# Substitutions in an antibody Fv against a putative gamma-glutamylcyclotransferase

The target was a putative gamma-glutamylcyclotransferase from Methanocella.

Target sequence: MSGISSDVFNVFVYGTLMDRARLNSLIKRIPEMHPAKVSGYRQFYDESVGYQNAERDEGSSIRGVLLSGITAQELRTLDHYEGIGEGLYRRVKVRAFTLDKKSWAEAFMYVKN

Starting Fv, with VH and VL each numbered sequentially: VH: DVQLQESGPGLVKPSQSLSLTCSVTGYSGTSGALWNWIRQFPGNKLEWMGYINYEGSTLYNPSLKNRVSITRDTSKNQFFLKLNSVTAEDTARYYCTRTQNGKAYWGQGTLVTVSA VL: DIVMTQSQKFMSTSVGDRVSITCKASQNVFKRLAWYQQKPGQSPKLLIYSASTRYTGVPDRFTGSGSGTDFTLTINNMKSEDLADYFCQQLVGLNRTFGAGTKLELK

A model of the two together, with the target as the first chain:
């Protein structure tokens, strides 16, 4: 079989990508969504972009949603939405704790660049 | 300094494919850059067509209905536009651009006329 | 697609004037809005990104404002070299759509 990637990813979101209608418009489906938190970061309104952002802060956590089963193509579409190529946000690797499954997962998270 | 220059045939017949080359000079890094095609119609309307990123992944304007293809040759510092099944409505000035970290560099544009 | 509307196609102005060009998005684009300037015979040039941040080398007489759906480019103390077409562009949708443009002309 010609080079088809089977990799899927988890993406933790805490802003506009928590909206199901927006996800459907971007990736043409609603992925599996779990309430979750990421420790070691704090969420704040970033006036320089007019947007929610995150930064490392040892004593803080962010509540959001874990998107599971994200394909490589879908990840590229989410990167596009987050303005990775325009230098607006960057992806970082985090550990998210799912509040419904009570389990840890590695995930990507977007933070302002 | 980064410079972009479009090249290709200025006249294309309906139903054929439009093919353009963007040649890039003065550039030494590829990380984080997006290499776009944008066209400007008679009457000045601008349309983003798509881009190719530093990993070779593409993302296209959905309204072009899979007629568009963007590819690259990193050894020649070039990237390419192919637009299939053209009609007179595809007559436009075609620009290649580089965007990265809030910076934008534009070529001078090349006029492509679709006419029998 | 997100529709970007620049309601005035032409604006008559004079040197020294304060000019405001508007752009309205059909849905929330937050502050992900750029303004371009295009002079006759030239390619578009980036003026403003992130709704209000001036690109390198852009004079401070150009200011961008707004968020969400309503955006304004303001030129204070308009100069003859500012006569151009001005376009807004949103960076939220899969299709990065532009407004139809606003041309500044001398009275």
């Amino acid at each position: 079989m010609s080079g088809i990637s089977s990799d899927v990813f988890n993406v933790f979101v805490y802003g506009t990508l928590m909206d199901r209608a927006r996800l459907n418009s971007l990736i043409k489906r609603i992925p599996e969504m779990h309430p979750a938190k990421v420790s070691g970061y704090r969420q704040f309104y970033d006036e320089s972009v007019g947007y929610q952002n995150a930064e490392r802060d040892e004593g803080s956590s962010i509540r959001g949603v874990l998107l599971s089963g994200i394909t490589a193509q879908e990840l590229r579409t989410l990167d596009h939405y987050e303005g990775i190529g325009e230098g607006l946000y960057r992806r970082v690797k985090v550990r998210a704790f799912t509040l419904d499954k009570k389990s840890w997962a590695e995930a990507f998270m977007y933070v302002k660049n | 300094d980064v410079q972009l220059q479009e090249s290709g045939p200025g006249l294309v017949k309906p139903s054929q494919s439009l093919s353009l080359t963007c040649s890039v000079t003065g550039y030494s890094g590829t990380s984080g850059a997006l290499w776009n095609w944008i066209r400007q119609f008679p009457g000045n309307k601008l349309e983003w067509m798509g881009y190719i990123n530093y990993e070779g992944s593409t993302l296209y304007n959905p309204s072009l209905k899979n007629r568009v293809s963007i590819t690259r040759d990193t050894s020649k510092n070039q990237f390419f536009l192919k637009l299939n099944s053209v009609t007179a409505e595809d007559t436009a000035r075609y620009y290649c651009t580089r965007t990265q970290n809030g910076k934008a560099y534009w070529g001078q544009g090349t006029l492509v006329t679709v006419s029998a | 697609d997100i529709v970007m509307t620049q309601s005035q196609k032409f604006m008559s102005t004079s040197v020294g004037d304060r000019v405001s060009i508007t752009c309205k998005a059909s849905q929330n684009v937050f502050k992900r809005l750029a303004w371009y300037q295009q002079k006759p015979g030239q390619s578009p040039k980036l003026l403003i990104y992130s709704a209000s941040t001036r690109y390198t080398g852009v004079p401070d007489r150009f200011t961008g404002s707004g968020s969400g759906t309503d955006f304004t480019l303001t030129i204070n103390n308009m100069k003859s070299e500012d006569l151009a077409d001005y376009f807004c562009q949103q960076l939220v949708g899969l299709n990065r759509t532009f407004g139809a443009g606003t041309k500044l002309e001398l009275k």

Every structure and binding outcome described here came from prediction, and none was measured.

## Variant 1: VL Arg32 to Tyr

Changing VL Arg32 to Tyr, in CDR-L1, decreased the predicted affinity. In the starting design, the arginine hydrogen-bonded to the backbone of target Tyr81 and lay against target Leu88. The variant could not be placed reliably on the target, so the tyrosine's contacts were unknown. A rigid, neutral ring may have been unable to reach the backbone as the flexible arginine did. The starting design remained the incumbent, the best design so far.

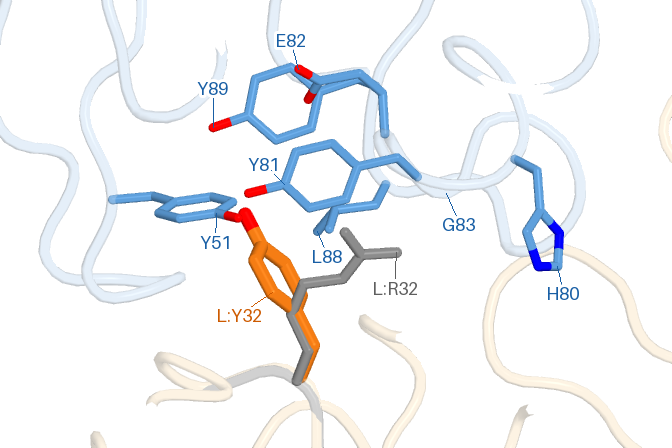
VL Arg32 to Tyr is overlaid on the earlier pose near target Tyr81 and Leu88, with the old side chain gray, the new one orange and target residues blue. Only one of the repeated predictions is pictured each time, with dashes for its possible hydrogen bonds; the text goes by what most predictions agree on, which may be fewer bonds.

## Variant 2: VL Arg96 to Leu

The modelled interaction became weaker when VL Arg96, in CDR-L3, was changed to Leu. Arg96 had packed against target His80, hydrogen-bonded to its backbone and formed a salt bridge with target Glu86, linking two helical positions. Leucine offers hydrocarbon surface but has neither a charge nor a side-chain donor, which plausibly explained the loss. No dependable binding pose emerged, and the arginine stayed.

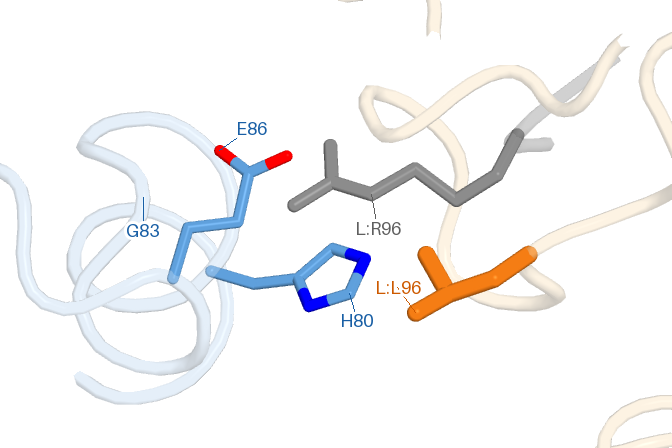
VL Arg96 to Leu is shown with target His80, Gly83 and Glu86.

## Variant 3: VL Arg32 to Thr

The substitution of VL Arg32 to Thr was predicted to be damaging and was dropped. Its position on the target was again uncertain. Threonine can donate a hydrogen bond, but it is probably too short to touch target Leu88 and reach the backbone of target Tyr81. Since a small hydroxyl-bearing residue and a large one had both lost, the position seemed to need arginine's particular combination of reach and charge.

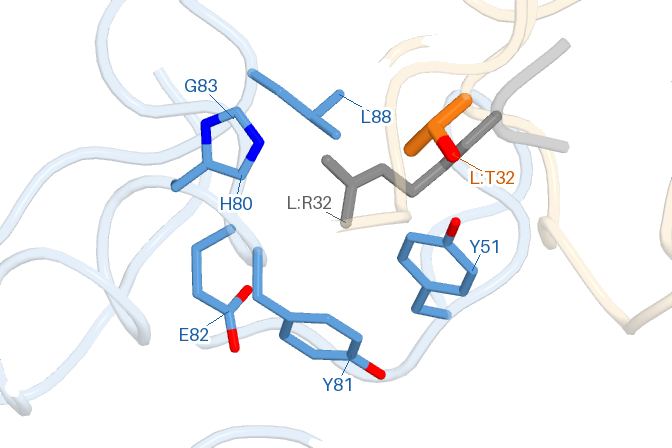
VL Arg32 to Thr is shown with target Tyr51, His80, Tyr81, Glu82, Gly83 and Leu88.

## Variant 4: VL Arg96 to Gln

With VL Arg96 changed to Gln, the Fv was inferior by the score, and the incumbent stood. Glutamine retains a hydrogen-bond donor, yet this variant also lacked a convincing pose. Both glutamine and leucine are neutral and shorter than arginine. The two results therefore suggested that polarity alone was insufficient, and that spanning target His80 and Glu86 called for a long, positive side chain.

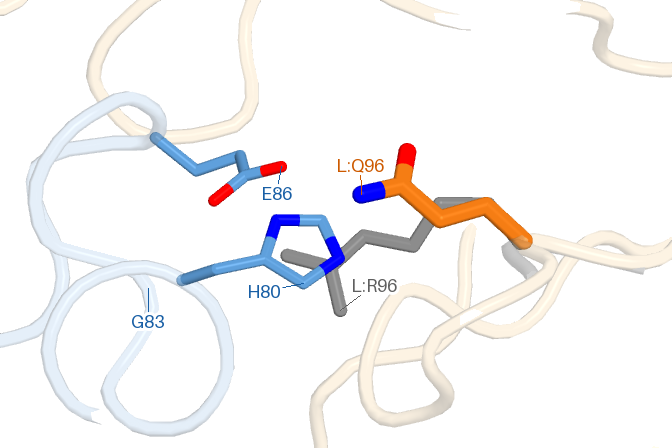
VL Arg96 to Gln is overlaid on the earlier pose beside target His80, Gly83 and Glu86.

## Variant 5: VH Asn101 to Val

Predicted affinity increased greatly on changing VH Asn101 to Val, in CDR-H3. The asparagine had only grazed target Gly85, Glu86, Gly87 and Asn113. Valine packed against target Glu86 and Leu88, and its main chain hydrogen-bonded to that of Glu86, a role previously held by VH Gly102.

Other contacts appeared as well. VH Ala33 formed a backbone hydrogen bond with target Gly85, while VH Leu34 and Gln100 came to rest against target Glu86. Valine's compact, nonpolar side chain probably suited Leu88 and the aliphatic part of Glu86, and its branching may have helped to hold the loop in register. This variant became the incumbent.

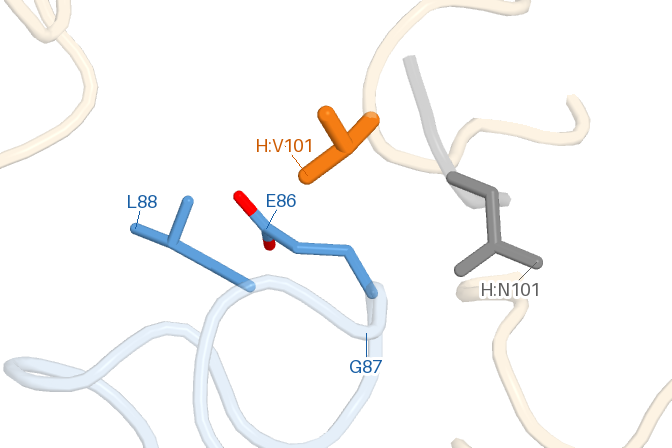
VH Asn101 to Val is shown with target Glu86, Gly87 and Leu88, with the old binder overlaid on the new pose.

## Variant 6: VL Arg32 to Trp

Changing VL Arg32 to Trp gave what was expected to be a much weaker binder. In the new incumbent, this arginine formed a salt bridge with target Glu86 in addition to its contacts with target Tyr81 and Leu88. Tryptophan is bulky and uncharged, and the prediction settled on no clear pose for it. Like tyrosine and threonine, it lacked the long, flexible, charged side chain that the site appeared to favor. Arg32 was retained.

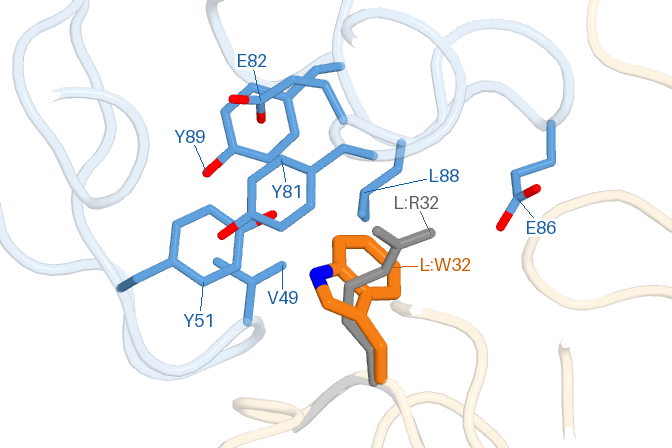
VL Arg32 to Trp is overlaid on the earlier pose among target residues including Tyr81, Glu86 and Leu88.

## Variant 7: VL Leu94 to Arg

The substitution of VL Leu94 to Arg, in CDR-L3, was predicted to be severely damaging. Leucine had nestled against Leu26 in a target helix while its backbone hydrogen-bonded to target His80. The variant's placement was too uncertain to interpret, but a long, charged side chain would be a poor partner for Leu26 and might also have disturbed the backbone bond. The incumbent kept its leucine.

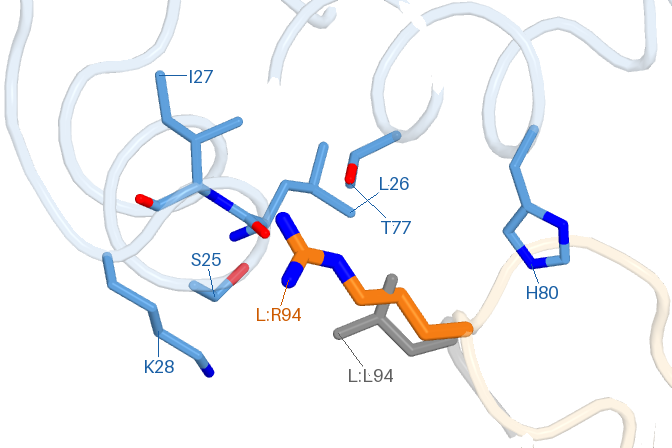
VL Leu94 to Arg is overlaid on the earlier pose near target residues including Leu26, Thr77 and His80.

## Variant 8: VH Tyr51 to Phe

When VH Tyr51, in CDR-H2, was changed to Phe, the modelled interaction became far weaker. The tyrosine had both packed against target His80 and hydrogen-bonded to it. Phenylalanine keeps the ring and removes only the hydroxyl, yet no reliable complex was obtained. This pointed to the hydroxyl's bond with the histidine as an important anchor, and the substitution was discarded.

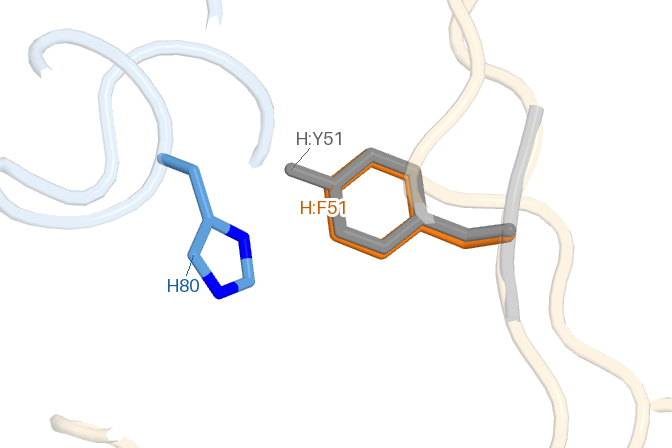
VH Tyr51 to Phe is overlaid on the earlier pose next to target His80.

## Variant 9: VL Gly93 to Asn

Changing VL Gly93 to Asn, in CDR-L3, lowered the predicted affinity. The glycine's backbone had hydrogen-bonded to target His80, whereas the asparagine made no consistent contact. VL Leu94 also lost its backbone bond to His80, and target Tyr81 lost both its hydrogen bond with VL Arg32 and its packing with VL Val92.

In exchange, VH Tyr54 met target Gly85, VH Ser57 hydrogen-bonded to target His80, and VL Leu94 packed against that histidine. These gains evidently did not compensate. Adding a side chain may have changed the loop's shape or its approach to the target helix, and the incumbent was unchanged.

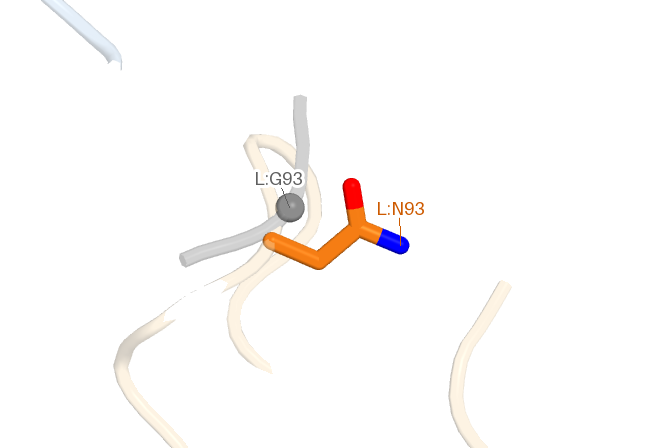
VL Gly93 to Asn is shown alone, with no target residue close enough to be drawn.

## Variant 10: VH Gly32 to Arg

The substitution of VH Gly32 to Arg, in CDR-H1, was predicted to be advantageous. Glycine had sat at the fringe of target Gly85, Glu86 and Gly87, scarcely touching them. Arginine hydrogen-bonded to the backbone of target Ile84 and lay along target Gly87. Glycines in a target leave its main chain accessible, which probably suited a long side chain tipped with donors. The variant, carrying VH Arg32 and Val101, became the incumbent.

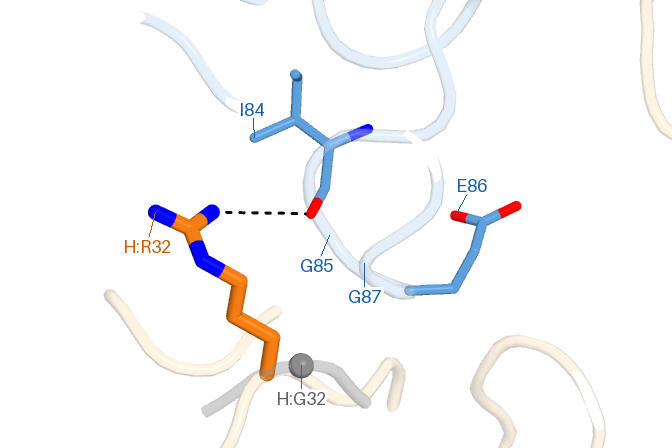
VH Gly32 to Arg is shown with target Ile84, Gly85, Glu86 and Gly87.

## Variant 11: VL Gly93 to Thr

With VL Gly93 changed to Thr, the design was far inferior by the score and was set aside. No trustworthy pose remained in which to look for the glycine's backbone bond to target His80. Together with the asparagine result, this suggested that the position needed glycine's small size or conformational freedom. Threonine branches next to the backbone and may have been especially hard to accommodate.

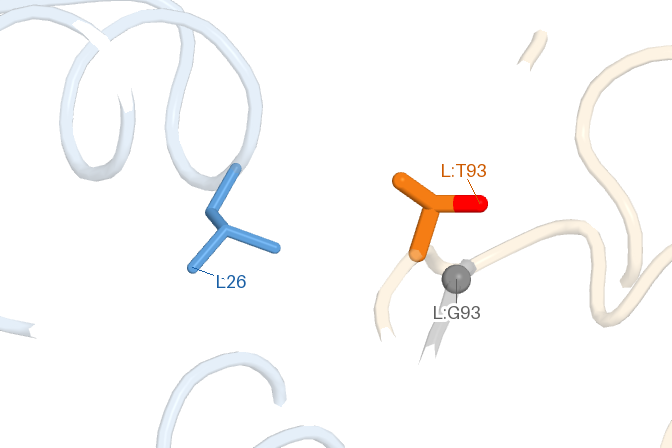
VL Gly93 to Thr is shown with target Leu26.

## Variant 12: VH Thr99 to Tyr

The modelled interaction grew stronger on changing VH Thr99 to Tyr, in CDR-H3. Threonine had only brushed target Glu86, whereas the larger tyrosine packed against it. VH Gln100 gave up its own packing on Glu86, and VL Lys31 gained contact with target Gly50. The ring probably covered the glutamate more effectively, although the accompanying shifts may have contributed. Tyr99 joined VH Arg32 and Val101 in the incumbent.

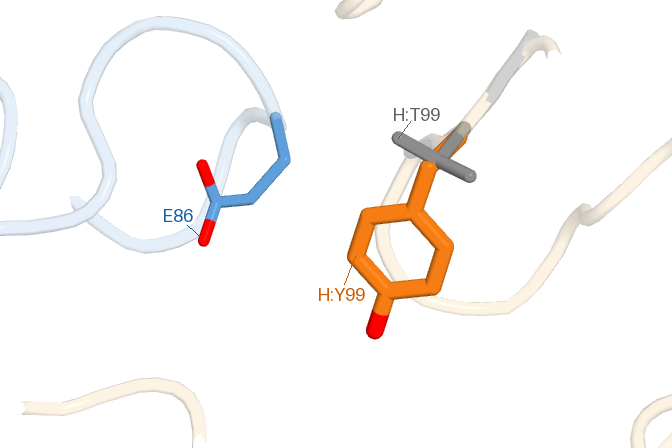
VH Thr99 to Tyr is shown with target Glu86.

## Variant 13: VL Val92 to Ile

The substitution of VL Val92 to Ile, in CDR-L3, was predicted to be tolerated, with essentially no change in affinity. Both branched, nonpolar side chains packed against target Tyr81, so the extra carbon apparently fitted without adding much. A new hydrogen bond between VL Arg32 and target Tyr51 brought no net benefit either. The incumbent kept valine.

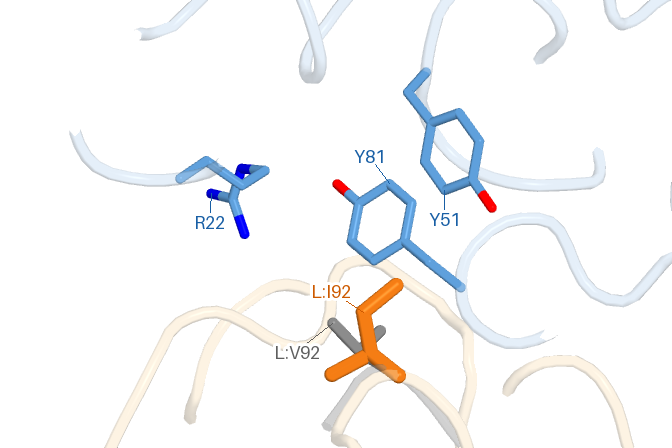
VL Val92 to Ile is shown with target Arg22, Tyr51 and Tyr81.

## Variant 14: VL Lys31 to Tyr

Predicted affinity fell sharply when VL Lys31, in CDR-L1, was changed to Tyr. In the incumbent, lysine ran along target Glu47, Ser48, Val49 and Gly50, where a loop leads into a strand. It formed a salt bridge with Glu47, a hydrogen bond to that residue's backbone and a main-chain hydrogen bond with Val49. Tyrosine kept only the packing on Val49 and Gly50. Losing the charge pair and hydrogen bonds was the likely cost, and lysine was retained.

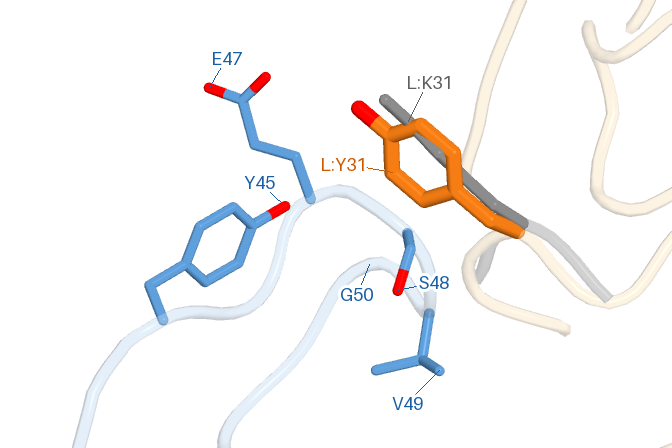
VL Lys31 to Tyr is shown with target Tyr45, Glu47, Ser48, Val49 and Gly50.

## Variant 15: VH Tyr51 to Phe in the later incumbent

Made in the presence of VH Arg32 and Tyr99, the substitution of VH Tyr51 to Phe was again expected to give a much weaker binder. The tyrosine had still been packing against and hydrogen-bonding to target His80, and without its hydroxyl the pose was once more unresolved. The added contacts around target Glu86 apparently could not replace this anchor, so tyrosine stayed.

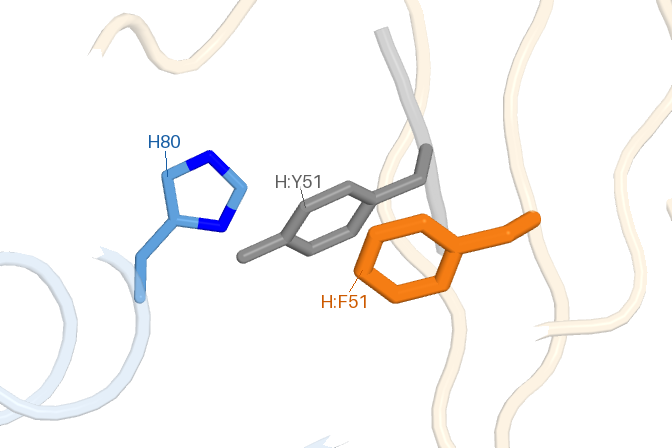
VH Tyr51 to Phe is shown with target His80.

## Variant 16: VL Ser50 to Ala

Changing VL Ser50 to Ala, in CDR-L2, left the predicted affinity about the same. Either residue made only glancing contact with target Ser48, so the serine hydroxyl appeared to contribute little. The substitution was not carried forward.

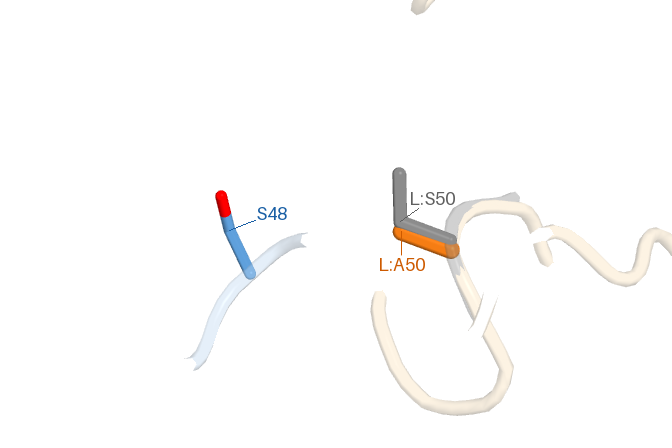
VL Ser50 to Ala is shown with target Ser48.

## The final design

The best design overall carried VH Gly32 to Arg, VH Thr99 to Tyr and VH Asn101 to Val, with VL unchanged. It was far superior to the start by the score, although confidence in its predicted interface was only moderate. VH Arg32 still packed on target Gly87, but its bond to target Ile84 was not evident in the final model.

Final Fv: VH: DVQLQESGPGLVKPSQSLSLTCSVTGYSGTSRALWNWIRQFPGNKLEWMGYINYEGSTLYNPSLKNRVSITRDTSKNQFFLKLNSVTAEDTARYYCTRYQVGKAYWGQGTLVTVSA VL: DIVMTQSQKFMSTSVGDRVSITCKASQNVFKRLAWYQQKPGQSPKLLIYSASTRYTGVPDRFTGSGSGTDFTLTINNMKSEDLADYFCQQLVGLNRTFGAGTKLELK

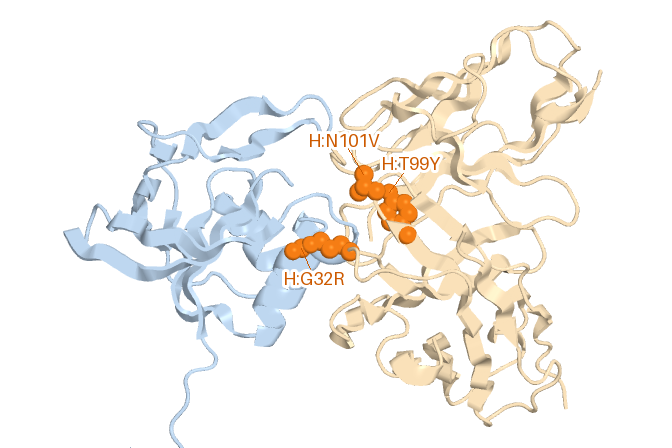
The whole final complex is shown with the target pale blue, the binder pale orange and the side chains that differ from the start as orange spheres.

## What the predictions favored against this target

The modelled interface centered on target His80 and Glu86. At His80, the predictions favored a hydroxyl-bearing ring at VH 51, arginine at VL 96 to bridge to Glu86, and glycine at VL 93 to present the backbone. VH Trp48 and Leu59 also packed there but were never varied.

Around target Gly85 to Leu88, the predictions rewarded filling out marginal contacts, with a compact hydrophobic residue at VH 101, an aromatic ring at VH 99 and a long arginine at VH 32. They also favored arginine at VL 32 for target Tyr81 and Glu86, lysine at VL 31 for target Glu47, and nonpolar leucine at VL 94 for target Leu26. Valine or isoleucine served equally at VL 92, as did serine or alanine at VL 50.

The changes to avoid, by these predictions, were replacing VL Lys31, Arg32 or Arg96 with neutral residues, placing arginine against target Leu26, adding a side chain at VL 93 and removing the hydroxyl of VH Tyr51.